# Fitting a nanobody to the helices of an HTH HARE-type domain

How does a binder grip a surface where oily side chains lie right beside charged ones? It has to cover the nonpolar groups while offering the polar ones partners in place of the water it displaces. That is the problem posed by this largely helical site on a bacterial HTH HARE-type domain-containing protein. None of the nanobodies here has been made or tested; their structures and binding effects are all predictions.

The target sequence: MYAKTEAAYLILKDYKKPLHVREIIRIALANGMFETKGKTPELSLSASIYSENKLRTQKGESLRFCRIGKETWGLIEWGLEPIKPKVSKWVRRG

The starting nanobody: QVQLVESGGGLVQVGGSLRLSCVVSGSVSYLFIMGWYRQAPGKRREMVADIVSSGYAVYAGSVKGRFTISRDNAKKTSYLQMNNVKPEDTGVYYCRLLYNGNYWGQGTQVTVSS

Predicted complex (target, then binder):
Amino acid sequence: MYAKTEAAYLILKDYKKPLHVREIIRIALANGMFETKGKTPELSLSASIYSENKLRTQKGESLRFCRIGKETWGLIEWGLEPIKPKVSKWVRRG
Amino acid sequence: QVQLVESGGGLVQVGGSLRLSCVVSGSVSYLFIMGWYRQAPGKRREMVADIVSSGYAVYAGSVKGRFTISRDNAKKTSYLQMNNVKPEDTGVYYCRLLYNGNYWGQGTQVTVSS
């Protein structure tokens, strides 16, 4: 079994494009990467990704996931159009 | 229906090298994640390396920099190149395919001698 964010990371690394959380969940469950007992697997995955980003920010670590659109995630390493201003050299906010 | 066959195991001296191979046969159209796991006597089976179909690989910290996983999608084969082996690398090495569940090989013994 994989943690939800590890499954999402591997799926994105394999598909090499942004995916809606619904699609990430479909792929992960179809391959048995993790199980879900809740009614809201998409919300649970989104919450896990936000939680990882928050934790990494607090630790001063580089983030893995960036939000590309509504419920759609990509990887920061891809260099996609940032939601944030392009001139920022600081990863910490606050 | 899906079978995984490991080869390449055996005796290797400390600091030496060994290459493991795993061939997947049967009715599979897509091999999502291939991997290598190992189990030493009295210990739990642990991940050594995973590789997704696009070639991105992940390693256990204990083998990073010494082992390299690769795959040939056309041949449905994964490889584990083991370099600079240590006594703690001794164990049974299992090929794994993650595709609609887990598939495991029967394992191949690797013994590191001093």

Residues are numbered sequentially along each chain, without an antibody numbering scheme. The target's helices present Y9, L10, I11, K13, D14, Y15, I27, A30 and N31, and its loops add Y2, K16 and M33. The nanobody's CDR1 and CDR2 loops converge on target D14, while CDR3 reaches target Y2, N31 and M33. Each candidate is built from and compared with the current lead, which at first is the starting nanobody.

## The patch around target M33

Is F32→G, in the binder's CDR1, expected to enhance affinity, leave it alone or harm it? Harm it, and greatly. Binder F32 rests against target D14, N31 and M33, whereas the glycine candidate has no reliably modelled position on the target. Glycine has no side chain to fill the ring's space and also loosens the backbone, and either could explain the loss.

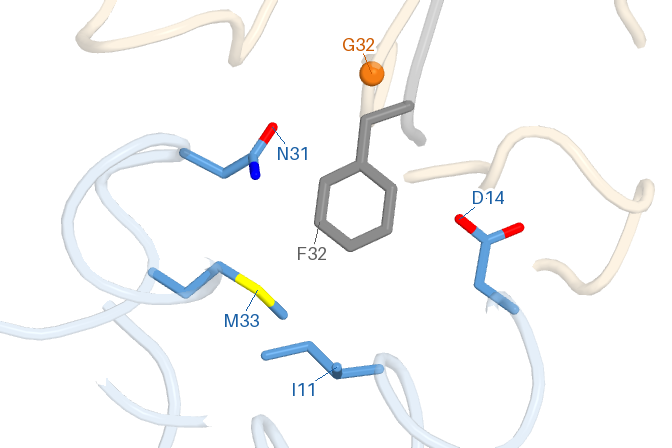
F32→G beside target I11, D14, N31 and M33, with the old side chain in gray, the new residue in orange and the target's residues in blue. These views use one predicted model apiece and draw its polar contacts as dashes; the discussion ignores those that don't recur across predictions.

Does L98→Y, in CDR3, make the binder stick better? No, predicted binding is far worse. Binder L98 lies against target Y2 and M33, both good partners for a nonpolar side chain. Tyrosine is longer, stiffer and polar at its tip, so it may not fit, although the modelled complex is too uncertain to show this.

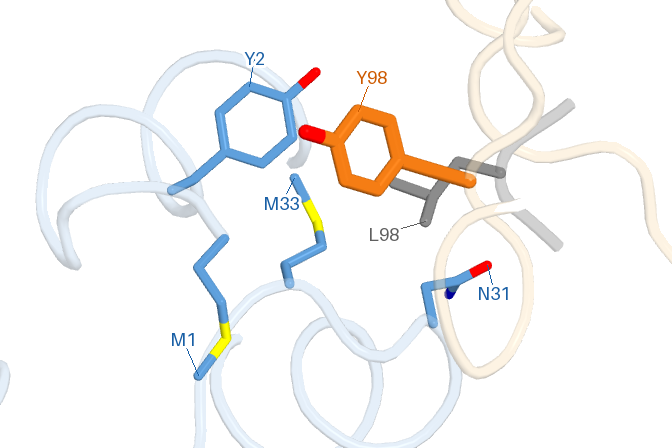
L98→Y with target M1, Y2, N31 and M33.

## CDR2 along the target's Y9 to K16 stretch

Does S54→N favour binding or disfavour it? The prediction disfavours it. Binder S54 hydrogen-bonds to the backbone of target K13, uses its own backbone to bond to target D14, and nestles against D14 and K16. Asparagine is also polar, but its extra bulk may disturb this close fit. No dependable arrangement emerges for it.

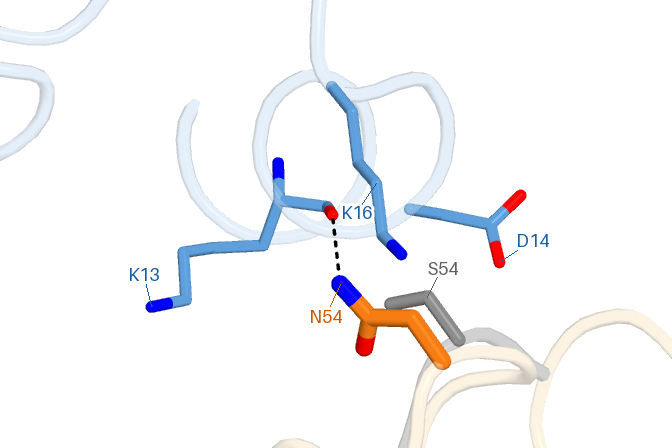
S54→N with target K13, D14 and K16.

How would you classify S54→G/Y56→F/L98→I: enhancing, neutral or detrimental? Detrimental to computed affinity. These replacements remove the serine's hydroxyl, take another hydroxyl from the ring lying on target Y9, L10 and K13, and shift the branch of the side chain beside target Y2 and M33. The new contacts are uncertain, and the blame cannot be pinned on any one change.

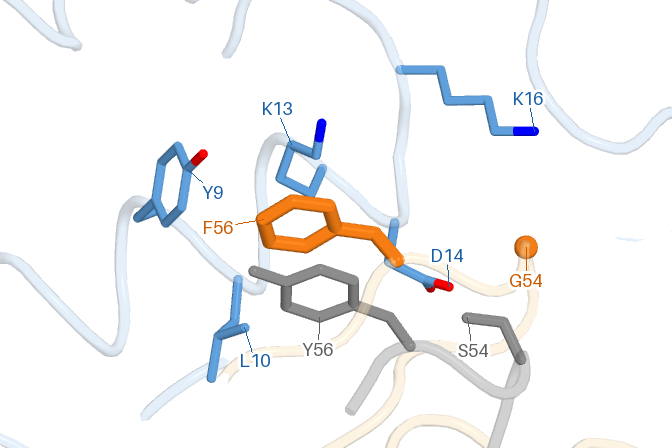
Y56→F and S54→G with target Y9, L10, K13, D14 and K16.

Would Y56→R give a tighter hold? No, the modelled hold is much weaker. Binder Y56 offers a broad, flat face to target Y9, L10 and K13. Arginine gives up that ring and would bring a positive charge near the lysine. This is a plausible cause, though the candidate cannot be placed with confidence.

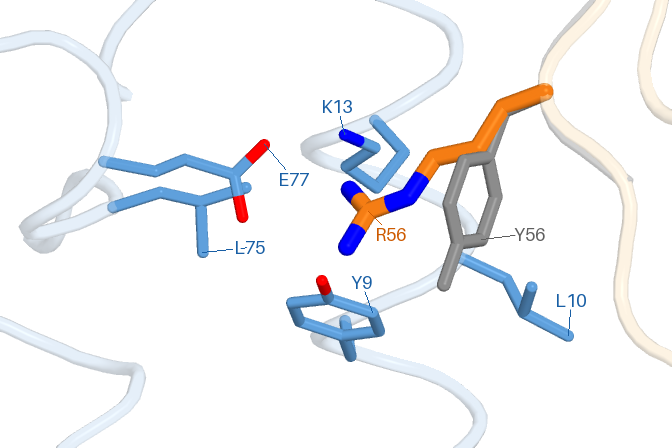
Y56→R laid onto the earlier design's pose, with target Y9, L10, K13, L75 and E77.

Does F32→T/S54→N/N100→L work for binding or against it? Strongly against it, by prediction, and no trustworthy complex results. Threonine is much smaller than the ring that covers target D14, N31 and M33, and S54→N has already fared poorly alone. Binder N100 bonds to target N31 through its backbone, which leucine could in principle do too, so that replacement's share is unclear.

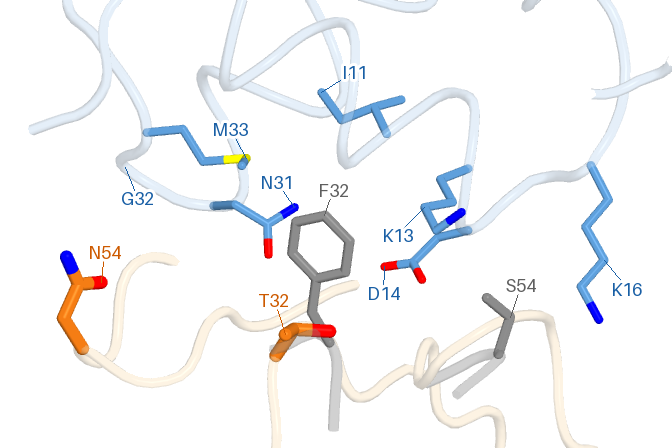
F32→T and S54→N with target I11, K13, D14, K16, N31 and M33.

## Around target D14, L10 and Y2

Is Y30→H/D50→N/S54→T helpful, neutral or harmful? It is predicted to be very harmful. Every replacement alters a hydrogen-bonding residue: binder Y30 bonds to target D14, binder D50 to target Y2, and binder S54 to target K13 and D14. The substitutes are polar too, but such bonds depend on reach and direction. With the binding geometry unresolved, their effects cannot be separated.

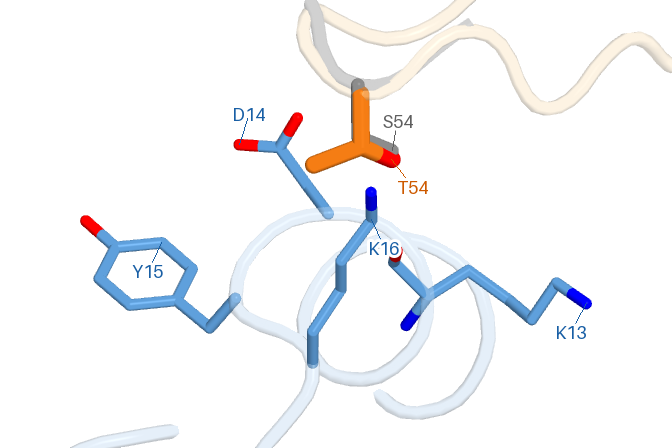
S54→T laid onto the earlier design's pose, with target K13, D14, Y15 and K16.

Does S53→N help the nanobody cling to its target? Yes, predicted binding improves, and this candidate becomes the current lead. Binder S53 hydrogen-bonds to target D14 through both backbone and side chain, while N53 keeps only the backbone bond. The contacts do not explain the gain, a reminder that hydrogen bonds alone are an incomplete guide.

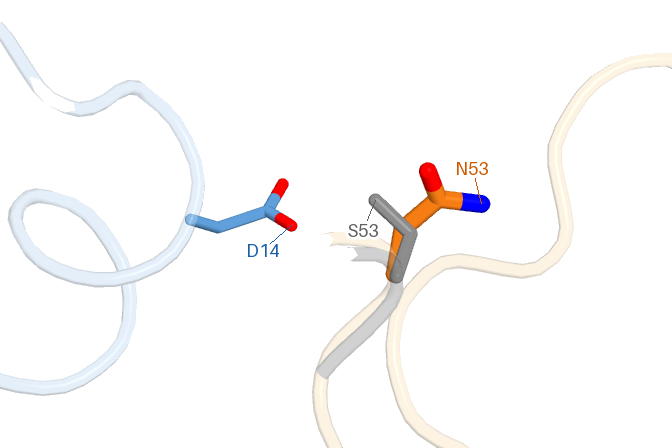
S53→N with target D14.

Is binding favoured or disfavoured by I33→L? Heavily disfavoured in the computation. Binder I33 sits against target L10, but leucine meets target Y2 instead, and binder R96 loses its packing against that same tyrosine. Isoleucine and leucine have identical atoms and differ in where they branch, so shape appears to matter here beyond simple greasiness.

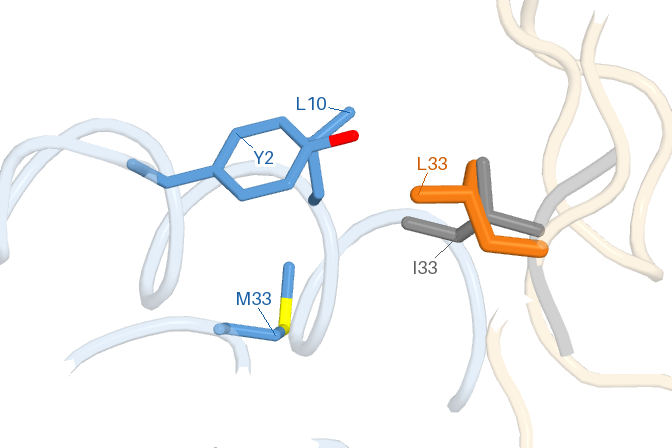
I33→L with target Y2, L10 and M33.

Should Y30→H/F32→Y/V58→A raise affinity, preserve it or lower it? It is expected to lower it sharply. Histidine may fall short of target D14, which binder Y30 reaches, and tyrosine adds a hydroxyl to the ring beside target M33. Binder V58 only grazes target L10 to begin with. The candidate finds no convincing placement, so the cause stays open.

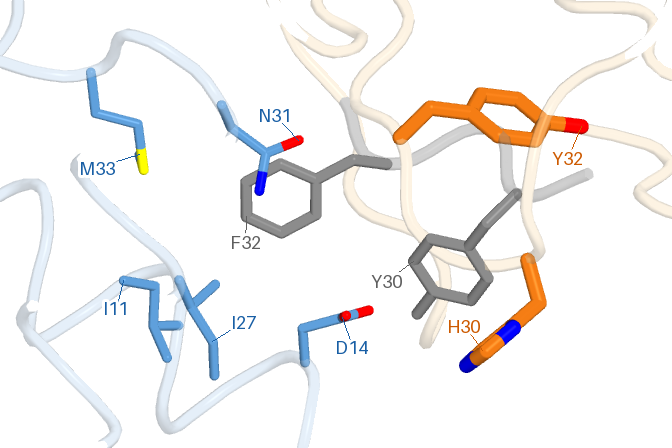
F32→Y and Y30→H laid onto the earlier design's pose, with target I11, D14, I27, N31 and M33.

Does the binder stick better with N53→S/V58→N/N102→P? No, modelled binding is far worse. Serine restores the side-chain bond to target D14, binder N58 brushes target L10 as valine does, and proline lightly meets target N31 where binder N102 has no steady contact.

Elsewhere, binder F32 gains packing against target I11, and binder G101 forms a bond between its backbone and that of target A30. Binder S54, however, loses its bonds to target K13 and D14 and its packing against D14. That loosening may contribute, but no single replacement can be held responsible.

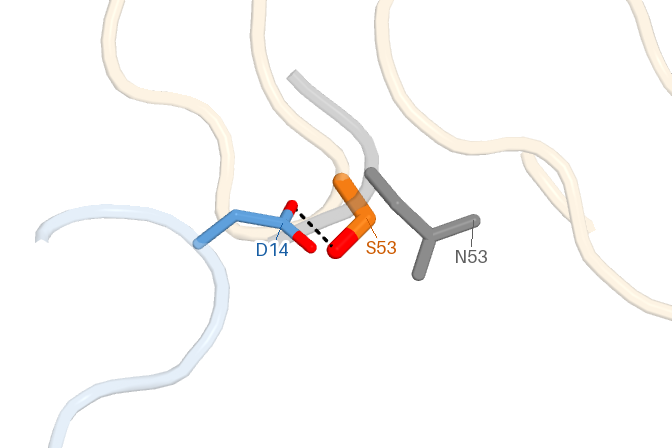
N53→S with target D14.

## The target's K13 to K16 segment

With asparagine at binder position 53, does S54→N favour binding or disfavour it? It disfavours predicted binding by a wide margin. Binder N54 keeps the bond to the backbone of target K13 and leans on target K16, but it loses serine's backbone bond to target D14 and the packing there. In this setting, that seems a poor exchange.

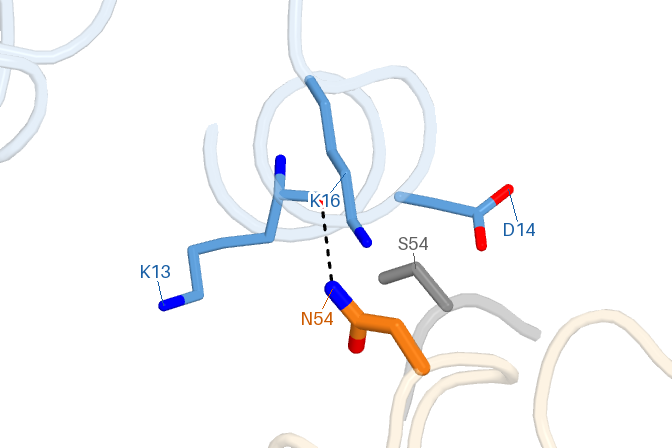
S54→N with target K13, D14 and K16.

What of the smaller step S54→T: enhancing, neutral or detrimental? Severely detrimental, as modelled. Threonine likewise keeps the bond to target K13 and touches K16 while giving up the bond and packing with D14. Binder R96 also stops packing against target Y2. In this lead, even an added methyl group seems enough to unsettle the loop's fit.

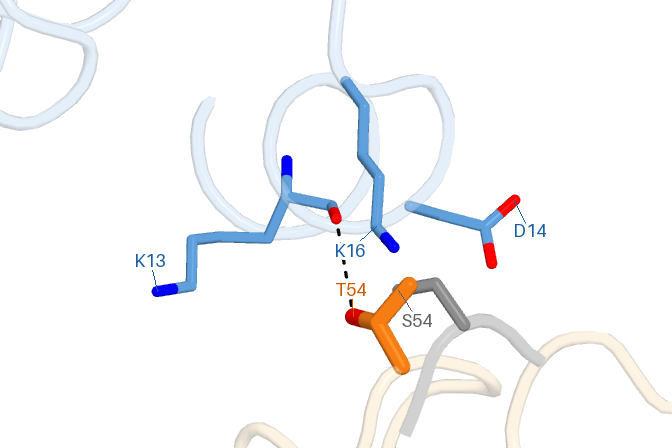
S54→T with target K13, D14 and K16.

Does Y30→R/N53→S/N102→P strengthen the grip? Yes, computed binding improves, and the candidate becomes the current lead, with serine back at position 53. Where binder Y30 offers a hydrogen bond, R30 forms a salt bridge with target D14, bonds to its backbone and lies against target Y15. Binder S53 regains its side-chain bond to target D14, and binder P102 just reaches target N31.

The neighbours adjust as well. Binder F32 adds packing against target I11 and Y15, and binder V52 against target K13. Binder S54 loses its backbone bond and packing with target D14, and binder R96 its packing with target Y2.

Pairing arginine's positive charge with the acidic D14 is an attractive explanation, since the other two replacements also appear in a candidate that fares badly. That candidate carries V58→N too, however, so the comparison does not isolate the arginine.

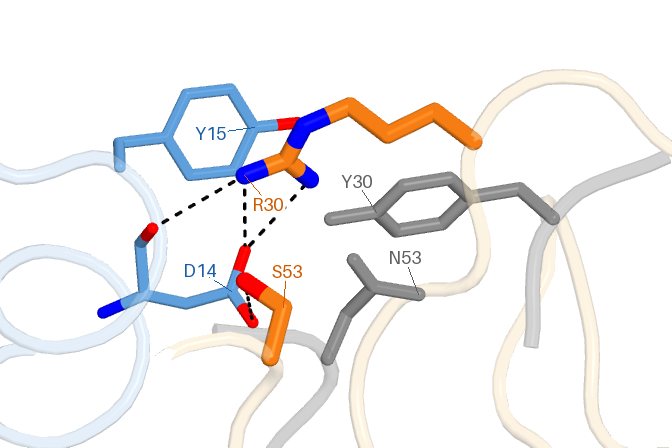
Y30→R and N53→S with target D14 and Y15.

On this background, does S54→T favour binding or disfavour it? The prediction favours it, and threonine joins the current lead. Here binder S54 has only its bond to the backbone of target K13. T54 keeps that bond and adds packing against target D14 and K16, while binder S53 gains a bond to the backbone of target D14.

The same replacement thus has opposite effects in different surroundings. In the earlier lead, threonine costs the serine's contacts with target D14. Here those are already gone, so its methyl group probably adds useful surface at little cost.

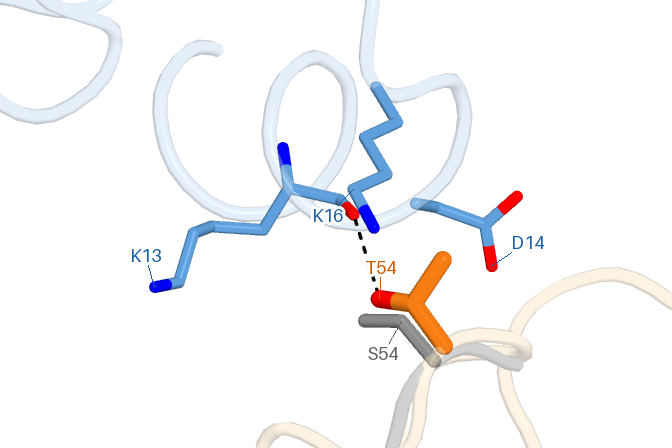
S54→T with target K13, D14 and K16.

## CDR2 and CDR3 across the site

How does D50→W/L98→T/G101→R rate: beneficial, neutral or damaging? Very damaging to predicted affinity, with no reliable picture of the complex. Tryptophan puts a large ring where binder D50 bonds to and touches target Y2. Threonine offers less nonpolar surface than binder L98 presents to target N31 and M33. Arginine may crowd the spot where the backbone of binder G101 bonds to target A30 and N31. Any of these could contribute.

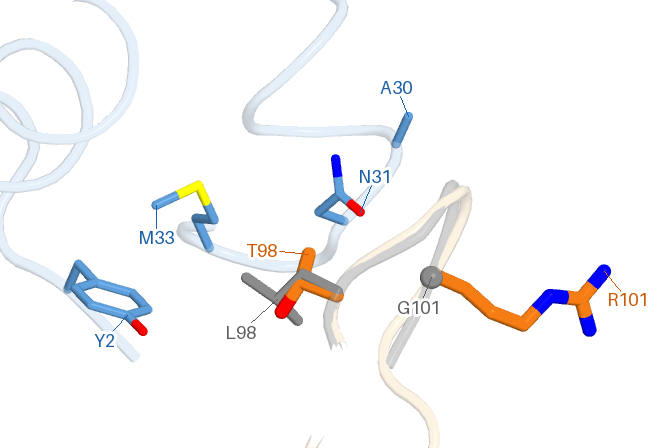
L98→T and G101→R laid onto the earlier design's pose, with target Y2, A30, N31 and M33.

Will T54→K/Y56→Q/N100→Y make the nanobody stick better? No, it is expected to bind far worse. Lysine would put a positive charge near target K13 and K16, and glutamine removes the ring lying on target Y9, L10 and K13. Tyrosine adds bulk where binder N100 bonds to target N31 through its backbone. The new contacts cannot be trusted, so these remain possible causes only.

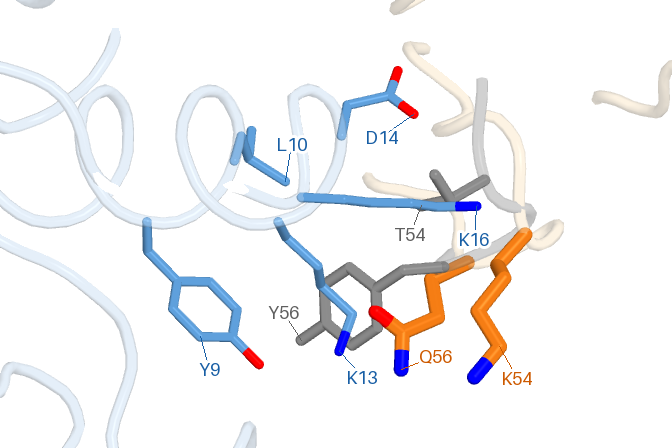
Y56→Q and T54→K with target Y9, L10, K13, D14 and K16.

## The interface as a whole

The best design carries Y30→R/S54→T/N102→P relative to the start. Its interface is modelled with confidence, and it is predicted to bind far better than the starting nanobody.

Its sequence: QVQLVESGGGLVQVGGSLRLSCVVSGSVSRLFIMGWYRQAPGKRREMVADIVSTGYAVYAGSVKGRFTISRDNAKKTSYLQMNNVKPEDTGVYYCRLLYNGPYWGQGTQVTVSS

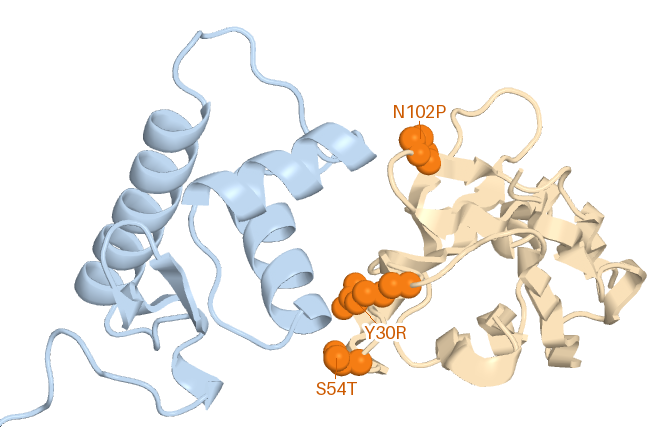
The whole final complex, with the target in pale blue, the binder in pale orange and the side chains that differ from the start as orange spheres.

What does this target want from a binder? The predictions favour polar partners gathered around target D14: a long, positive side chain at binder position 30 and small hydroxyl-bearing ones at 53 and 54. These choices depend on their surroundings. Asparagine at 53 is preferred in the starting design, and threonine at 54 helps only in the lead that has R30, S53 and P102.

Around that polar centre, the predictions favour well-shaped packing, with binder F32 spanning target I11, Y15, I27 and M33, binder Y56 lying on target Y9, L10 and K13, binder I33 and V52 against target L10, and binder L98 against target N31 and M33. Binder D50 and R96 hydrogen-bond to target Y2, and the backbone of binder residues 99 to 101 holds target N31, with G101 also reaching A30.

The single replacements argue against removing the ring at binder position 32, putting arginine at 56 or asparagine at 54, shifting the branch at 33, and swapping leucine for tyrosine at 98. Bulky residues at 50, 100 and 101 and lysine at 54 also deserve caution, although they are disfavoured only in combination with other changes.